The target is coenzyme PQQ synthesis protein D (PqqD) from Leucobacter exalbidus.

Target sequence: MMWRRAEVASVESLERAAVMPLSGDLSHPPLVLERQAAAVWHVLRTEPRAEADIVADVAQLYGVDSALIAEDVRAFLAELAQQGLALVE

Starting nanobody, numbered sequentially along the chain: EVQLVESGGGLVQAGGSLRLSCVASGITFTLKFMAWYRQPPGNERDWVATIFGTNTSYADSVKGRFTVSRDNAKNTLYLQMNSLEPEDTATYYCWDVERDIWGQGTLVTVSS

Here is the predicted structure of the unmutated complex.
């Protein structure tokens, strides 16, 4: 799967991102991402990235094996997509 | 220290209007990313509206009836509530989303 950021407004720091979608269904509350979820958001870009590359980048940030976090990263990506903050392609 | 204080709540008949205010103190910056939430009696806190710069968004239940706005000169966030219904009864909170700061809340009671 390939993932990218949707069109959003955001204020970001290393461990926290506050994000609001700017397109699509705008009947969503703002999303506040902390710690691991913020890290996943931080490595997403406007251009599509392979899920494996996203997992690898997050794993490198935490100094852990990609296999240990792959399922959690995918769950975060799916949640972002459900909220209109990420797009799967 | 940044503090948010809501006001303007009270008792109003169904079909009526209220304007809530949220005044920020202790700040040297603009209130860029703000939201209104409400907590009905005995229930969870629910999202109402968001403002980020000039962008606004609303929960489906309040669209067309509620308007969020901001006066940066007064460091004040507003919620204009029209066509109020009994199900709008709740404590209303403002939230500085960027700084994760909540106000104390203001009670709105809508009677039939």
């Amino acid at each position: 799967m390939m993932w990218r950021r949707a069109e959003v407004a955001s204020v970001e720091s290393l461990e926290r991102a506050a994000v609001m979608p700017l397109s699509g269904d705008l009947s969503h509350p703002p999303l506040v991402l902390e710690r691991q979820a913020a890290a996943v958001w931080h490595v997403l870009r406007t251009e599509p990235r392979a899920e494996a590359d996203i997992v690898a980048d997050v794993a490198q940030l935490y100094g852990v094996d990609s296999a240990l976090i792959a399922e959690d990263v995918r769950a975060f990506l799916a949640e972002l997509a459900q909220q209109g903050l990420a797009l799967v392609e | 220290e940044v503090q948010l204080v809501e006001s303007g709540g009270g008792l109003v008949q169904a079909g009526g209007s209220l304007r809530l205010s949220c005044v920020a103190s202790g700040i040297t910056f603009t209130l860029k990313f703000m939201a209104w939430y409400r907590q009905p009696p005995g229930n969870e806190r629910d999202w109402v509206a968001t403002i980020f710069g000039t962008n606004t968004s609303y929960a489906d239940s309040v669209k067309g009836r509620f308007t969020v706005s901001r006066d940066n000169a007064k460091n004040t966030l507003y919620l204009q509530m029209n066509s109020l219904e009994p199900e709008d009864t709740a404590t209303y909170y403002c939230w500085d989303v960027e700084r994760d700061i909540w106000g104390q809340g203001t009670l709105v009671t809508v009677s039939s």

All structures and outcomes here are computed rather than measured, and real binding may differ.

## Variant 1: K32Y and E98L

In the starting nanobody, K32 of CDR1 had no steady contact with PqqD, while E98 of CDR3 packed on target V11 and made a backbone hydrogen bond to target R16. Mutated together to tyrosine and leucine, they gave a variant that underperformed badly in silico, so the starting design remained the running best. No reliable pose emerged, leaving no contacts to show which mutation was responsible.

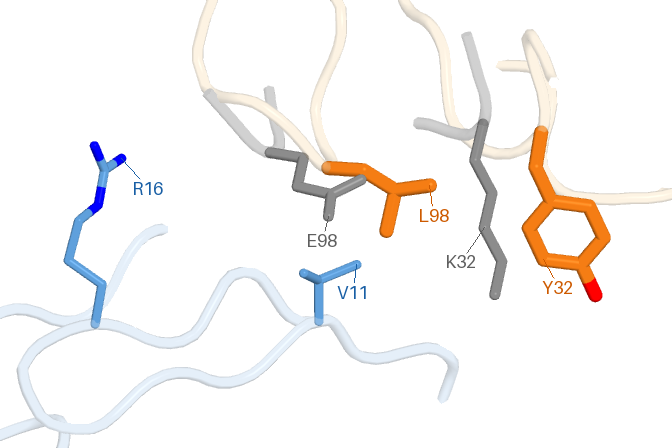
E98L and K32Y near target V11 and R16, with old side chains gray, new ones orange and target residues blue. In every panel, a dashed line is a polar contact in that particular model; some don't hold up in repeat predictions, and the text doesn't count them.

## Variant 2: F52V

F52V shrank a CDR2 residue whose ring lay across target A9, S10, V11 and M20. Predicted affinity was higher, and this became the running best. The valine kept A9 and M20, while binder K32 and F33 picked up V11. The smaller side chain probably preserved the useful hydrophobic contact while letting CDR1 settle against the target strand.

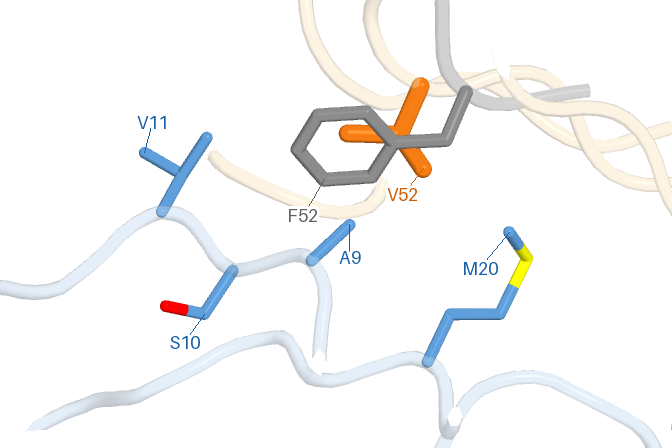
F52V with target A9, S10, V11 and M20.

## Variant 3: Y58K and D100Y

Binder Y58, in CDR2, made a backbone hydrogen bond to target S27, and D100, in CDR3, rested against target R16. With Y58K and D100Y, predicted binding was reduced, and the pair was dropped. Y100 packed on target R16 and V32 and hydrogen-bonded to E34, but K58 only grazed S27, and binder V97 lost its backbone bond to R16. The new contacts may not have repaid the lost backbone bonds or the removal of an acid beside the arginine.

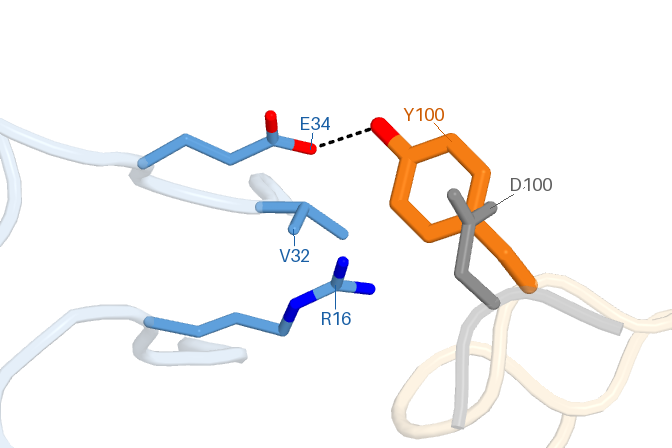
D100Y with target R16, V32 and E34.

## Variant 4: F33P and N55Y

F33P replaced the CDR1 ring that spanned target V11, A18, V19, M20 and P30, and N55Y enlarged a CDR2 residue touching target L22. The combination was computed to be strongly unfavorable and was discarded. The complex could not be modelled with confidence. Proline seems the likelier cause, since it removes a broad hydrophobic surface and constrains the backbone, but the tyrosine was not tested separately.

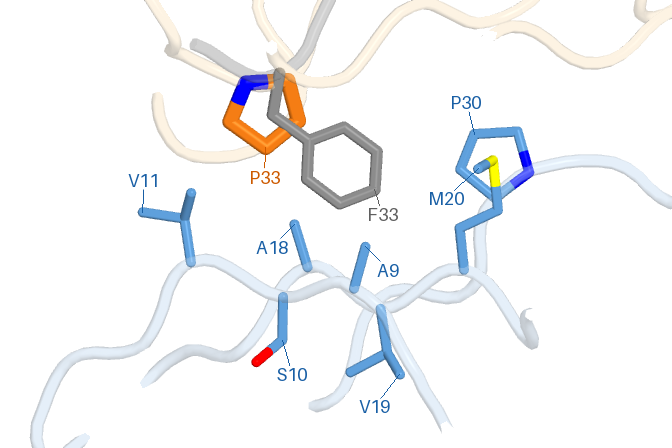
F33P laid onto the earlier design's pose, with target residues including V11, A18, V19, M20 and P30.

## Variant 5: T56I

T56I changed a CDR2 threonine that only brushed target M20. Predicted binding was essentially unchanged, and the running best kept its threonine. The isoleucine found no steady partner, suggesting that extra hydrophobic surface here has little to pack against.

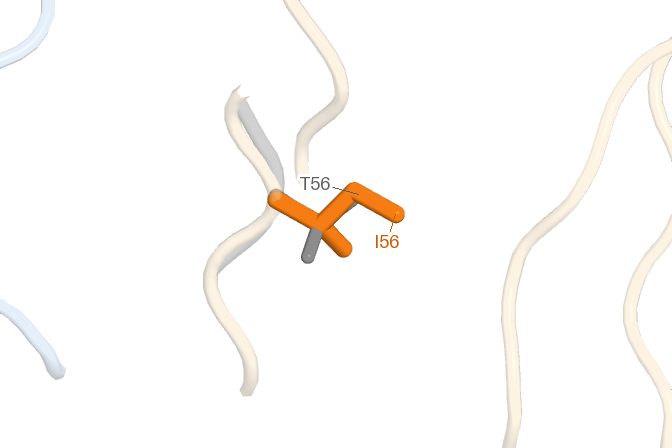
T56I, with no target residue close enough to be drawn.

## Variant 6: A35I and S57Y

A35I and S57Y enlarged residues at the fringe of contact: binder A35 lightly touched target P30, and S57 skimmed target M20, L26 and H28. Predicted affinity was much lower, and neither mutation was kept. I35 did pack on P30, and Y57 packed on M20 and L26 and hydrogen-bonded to the backbone of target P21. However, binder T50 lost M20 and P30, and binder K32 lost V11. The added bulk may have displaced existing packing.

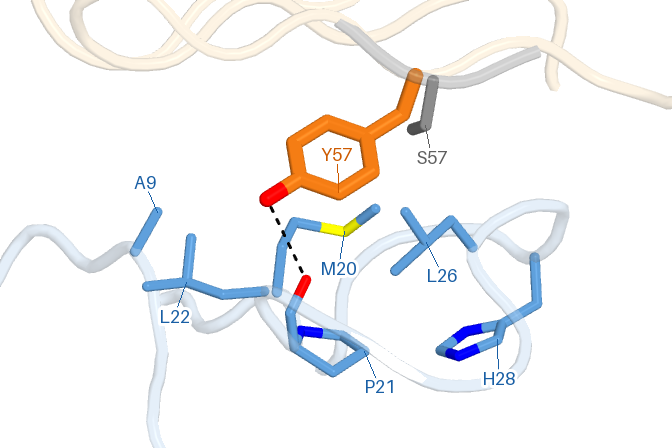
S57Y with target residues including M20, P21, L26 and H28.

## Variant 7: F33I

F33I, made alone, put a branched aliphatic side chain where the binder's ring had covered target V11, A18, V19, M20 and P30. It underperformed the running best by a wide margin in silico and was set aside. No dependable pose was found. Hydrophobicity alone was evidently insufficient, and the patch probably needs the reach and flat face of phenylalanine.

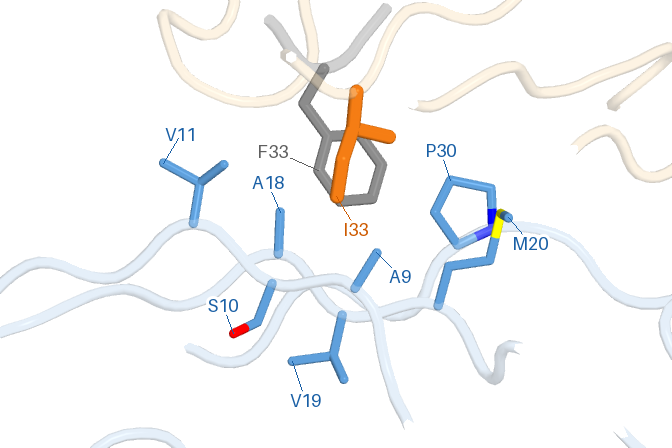
F33I with target residues including V11, A18, V19, M20 and P30.

## Variant 8: Y58F and V97I

Y58F took the hydroxyl from the binder residue backbone-bonded to target S27, while V97I lengthened a CDR3 residue that packed on target P30 and made a backbone bond to R16. These conservative mutations were computed to be unfavorable and were not carried forward. I97 kept both interactions and added target A18, and binder S57 gained L26. But F58 only skimmed target L26 and S27, and binder F33 lost M20. A small shift across the interface could explain the result, though neither mutation can be singled out.

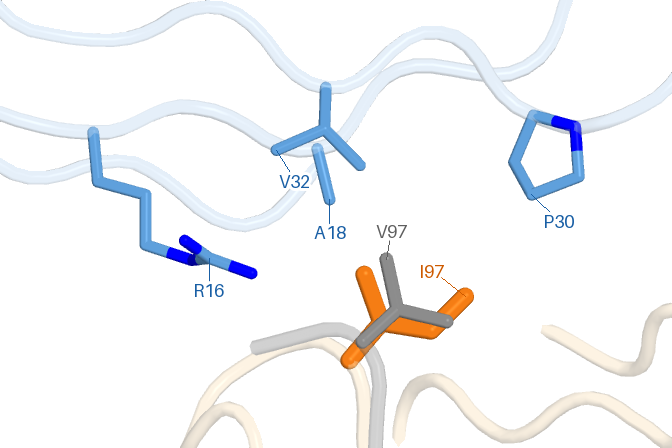
V97I with target R16, A18, P30 and V32.

## Variant 9: F33I and E98Y

F33I returned, again removing the ring from the target patch around A18 and M20, now with E98Y at the CDR3 position touching target V11 and R16. Predicted binding was reduced, and the running best stood. I33 contacted target S10, V11 and A18 but no longer reached V19, M20 or P30. Y98 packed on V11, R16 and A18, hydrogen-bonded to target S13 and kept the backbone bond to R16. Because the loss was milder than with F33I alone, the tyrosine appears to have partly compensated.

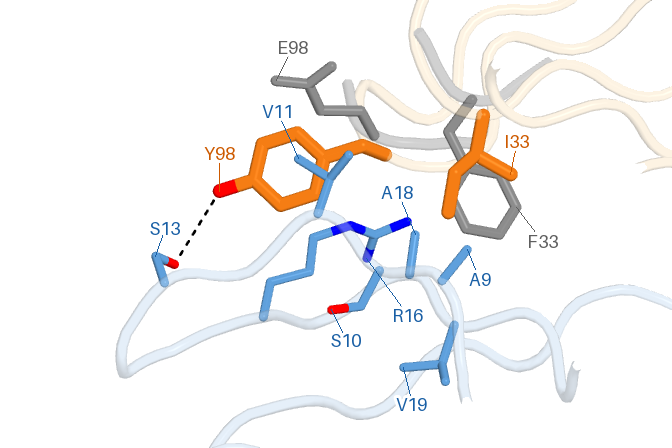
F33I and E98Y with target residues including V11, S13, R16 and A18.

## Variant 10: V97K and E98Y

V97K and E98Y changed adjacent CDR3 residues that were both backbone-bonded to target R16, with V97 packing on target P30 and E98 on V11. Predicted affinity was far lower, and the variant was abandoned. Its placement on PqqD was uncertain. Since Y98 had been accommodated in the previous variant, suspicion falls on the lysine, which would bring positive charge into a hydrophobic contact near an arginine.

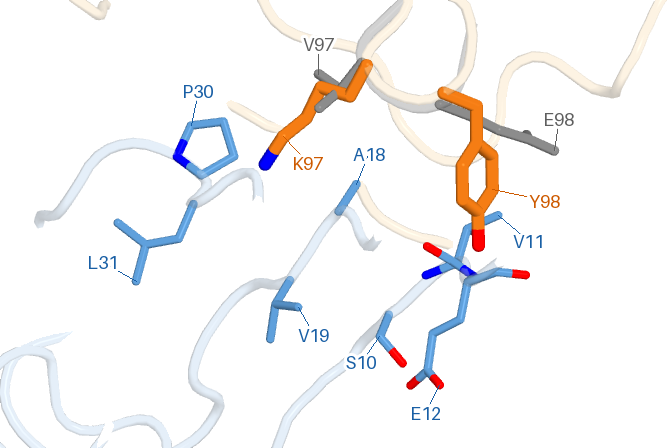
E98Y and V97K laid onto the earlier design's pose, with target residues including V11, A18 and P30.

## Variant 11: S57V and D100W

Binder S57, in light contact with target M20, L26 and H28, became valine, and D100, against target R16, became tryptophan. The pair was computed to be highly unfavorable and went no further. There was no trustworthy pose to inspect. As in variant 3, an aromatic had replaced the acid beside R16, which may have been costly, although the branched valine could also have contributed.

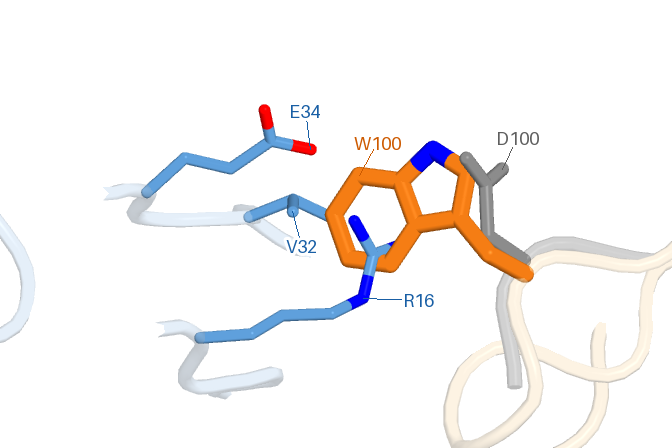
D100W laid onto the earlier design's pose, with target R16, V32 and E34.

## Variant 12: S57E

S57E placed a longer, acidic side chain at the same CDR2 position bordering target M20, L26 and H28. Predicted affinity stayed about level, so the mutation was not adopted. The glutamate packed against target S27 and hydrogen-bonded to it. A polar contact at this edge may gain little over the interactions with water that it replaces.

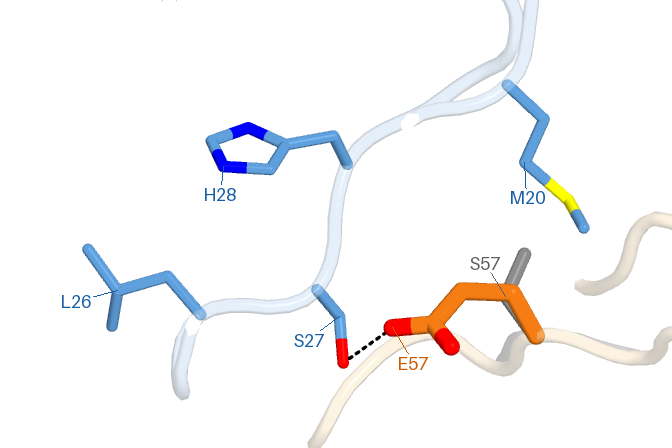
S57E with target M20, L26, S27 and H28.

## Variant 13: S57A and E98L

S57A removed the hydroxyl from the binder serine skimming target M20, L26 and H28, and E98L replaced the glutamate lying on target V11 and backbone-bonded to R16. This variant outperformed the running best in silico and took its place. L98 kept the backbone bond and packed on target V11, E12, R16 and A17, while A57 only brushed M20 and L26. Binder N55 gained M20, although T50 lost P30 and Y58 lost its bond to S27.

Leucine plausibly suits V11 and the aliphatic parts of nearby side chains better than a carboxylate does, but the alanine's share cannot be separated. The result also casts suspicion on K32Y in variant 1, although the background differed.

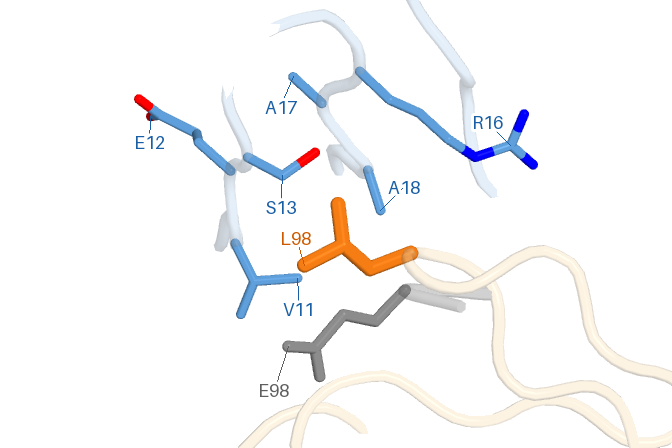
E98L with target V11, E12, S13, R16, A17 and A18.

## Variant 14: F33L and N55A

F33L tried leucine against target V11, A18, V19, M20 and P30, while N55A trimmed the CDR2 residue now packed on target M20 and L22. Predicted affinity was lower, so both were rejected. L33 retained the patch except for M20, and A55 made only glancing contact with M20 and L22. Binder T50 gained P30, and A57 and Y58 engaged target L26, but framework D60 and K63 lost their hydrogen bonds to target S27. Thinner coverage of M20 and the loss of those bonds probably outweighed the gains.

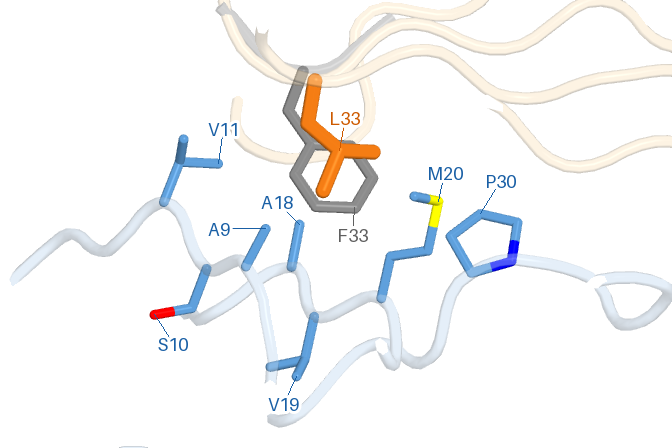
F33L with target residues including V11, A18, V19, M20 and P30.

## Variant 15: L31M and K32Q

L31M and K32Q both lay in CDR1, where L31 had no steady target contact and K32 packed on target V11. Predicted binding was improved, and the pair entered the running best. M31 still had no steady partner, Q32 still packed on V11, and binder L98 lost target A17, so the contacts do not explain the gain. Removing a charge beside the valine, or subtly reshaping the loop, might have helped.

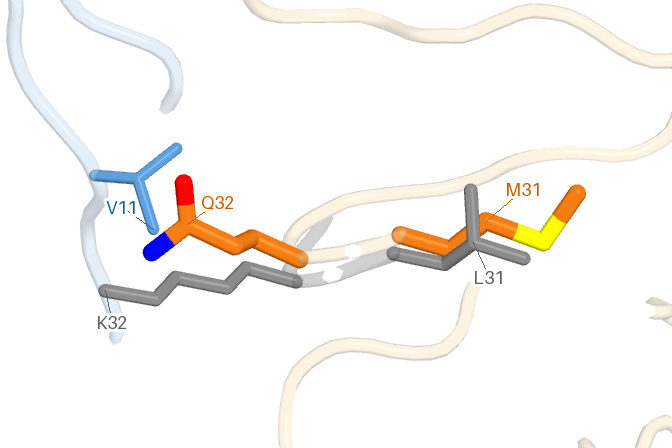
K32Q and L31M with target V11.

## Variant 16: V52R

V52R introduced a long, charged side chain where the binder's valine sat against target A9 and M20. Predicted binding was sharply reduced, and the valine stayed. The model gave no convincing arrangement of the complex. Together with the earlier gain from F52V, this suggests a snug, nonpolar site that prefers a compact residue.

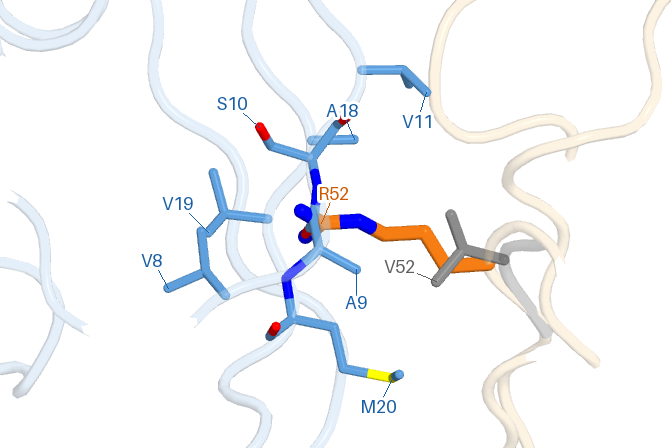
V52R laid onto the earlier design's pose, with target residues including A9, V11 and M20.

## Variant 17: Q32Y and F33I

Q32Y changed the binder glutamine resting on target V11, and F33I again removed the ring spanning V11, A18, V19, M20 and P30. The variant underperformed heavily in silico, leaving the running best unchanged. Y32 kept V11, but I33 reached only V11, A18 and V19. Binder N55 also lost M20, though T50 gained P30 and A57 gained L26. F33I had been very costly by itself, so it could account for the decline without any penalty from the tyrosine.

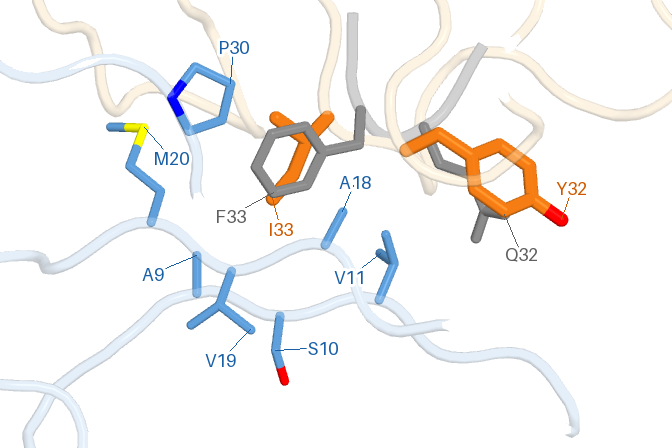
F33I and Q32Y with target residues including V11, A18, V19, M20 and P30.

## The final design and what PqqD favors

The best design overall was variant 15, carrying L31M, K32Q, F52V, S57A and E98L. It far outperformed the starting nanobody in silico, and its interface was modelled with confidence.

Final sequence: EVQLVESGGGLVQAGGSLRLSCVASGITFTMQFMAWYRQPPGNERDWVATIVGTNTAYADSVKGRFTVSRDNAKNTLYLQMNSLEPEDTATYYCWDVLRDIWGQGTLVTVSS

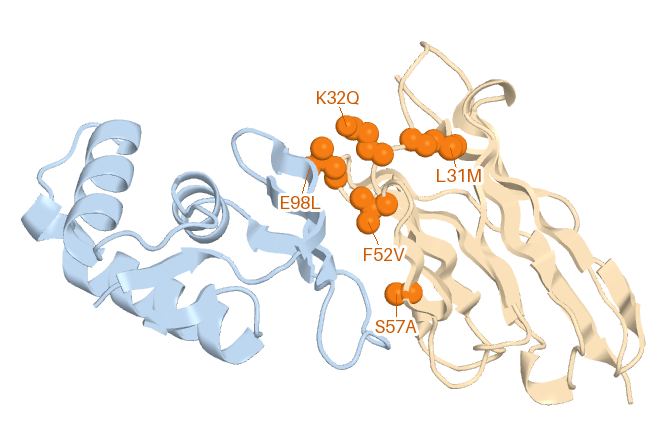
The final complex, with the target pale blue, the binder pale orange and side chains that differ from the start shown as orange spheres.

The predictions favor a hydrophobic center built around binder F33, covering target V11, A18, V19, M20 and P30. Every variant that replaced this ring fared worse. Beside it, they favor a compact nonpolar residue at binder position 52 against target A9 and M20, with T50 and N55 completing the cover of M20 and L22.

In CDR3, the favored arrangement has V97 on target A18 and P30 and L98 on target V11, E12 and R16, with both keeping backbone bonds to R16. Binder D100 forms a salt bridge with that arginine, and W95 packs on target V32. The target's S27–P30 loop is held by framework W47, with binder Y58, D60 and K63 hydrogen-bonding to S27. W47, W95, D60 and K63 were never mutated, so their importance is inferred from contacts alone. Q32 and A57 are favored only as parts of paired mutations.

The predictions argue against arginine at binder position 52 and, less certainly because the mutations came in pairs, against lysine at 97, aromatics at 100 and added hydrophobic bulk at 35 and 57. Extra contacts at the rim tended to bring no predicted benefit, especially when they came at the expense of central packing or backbone hydrogen bonds.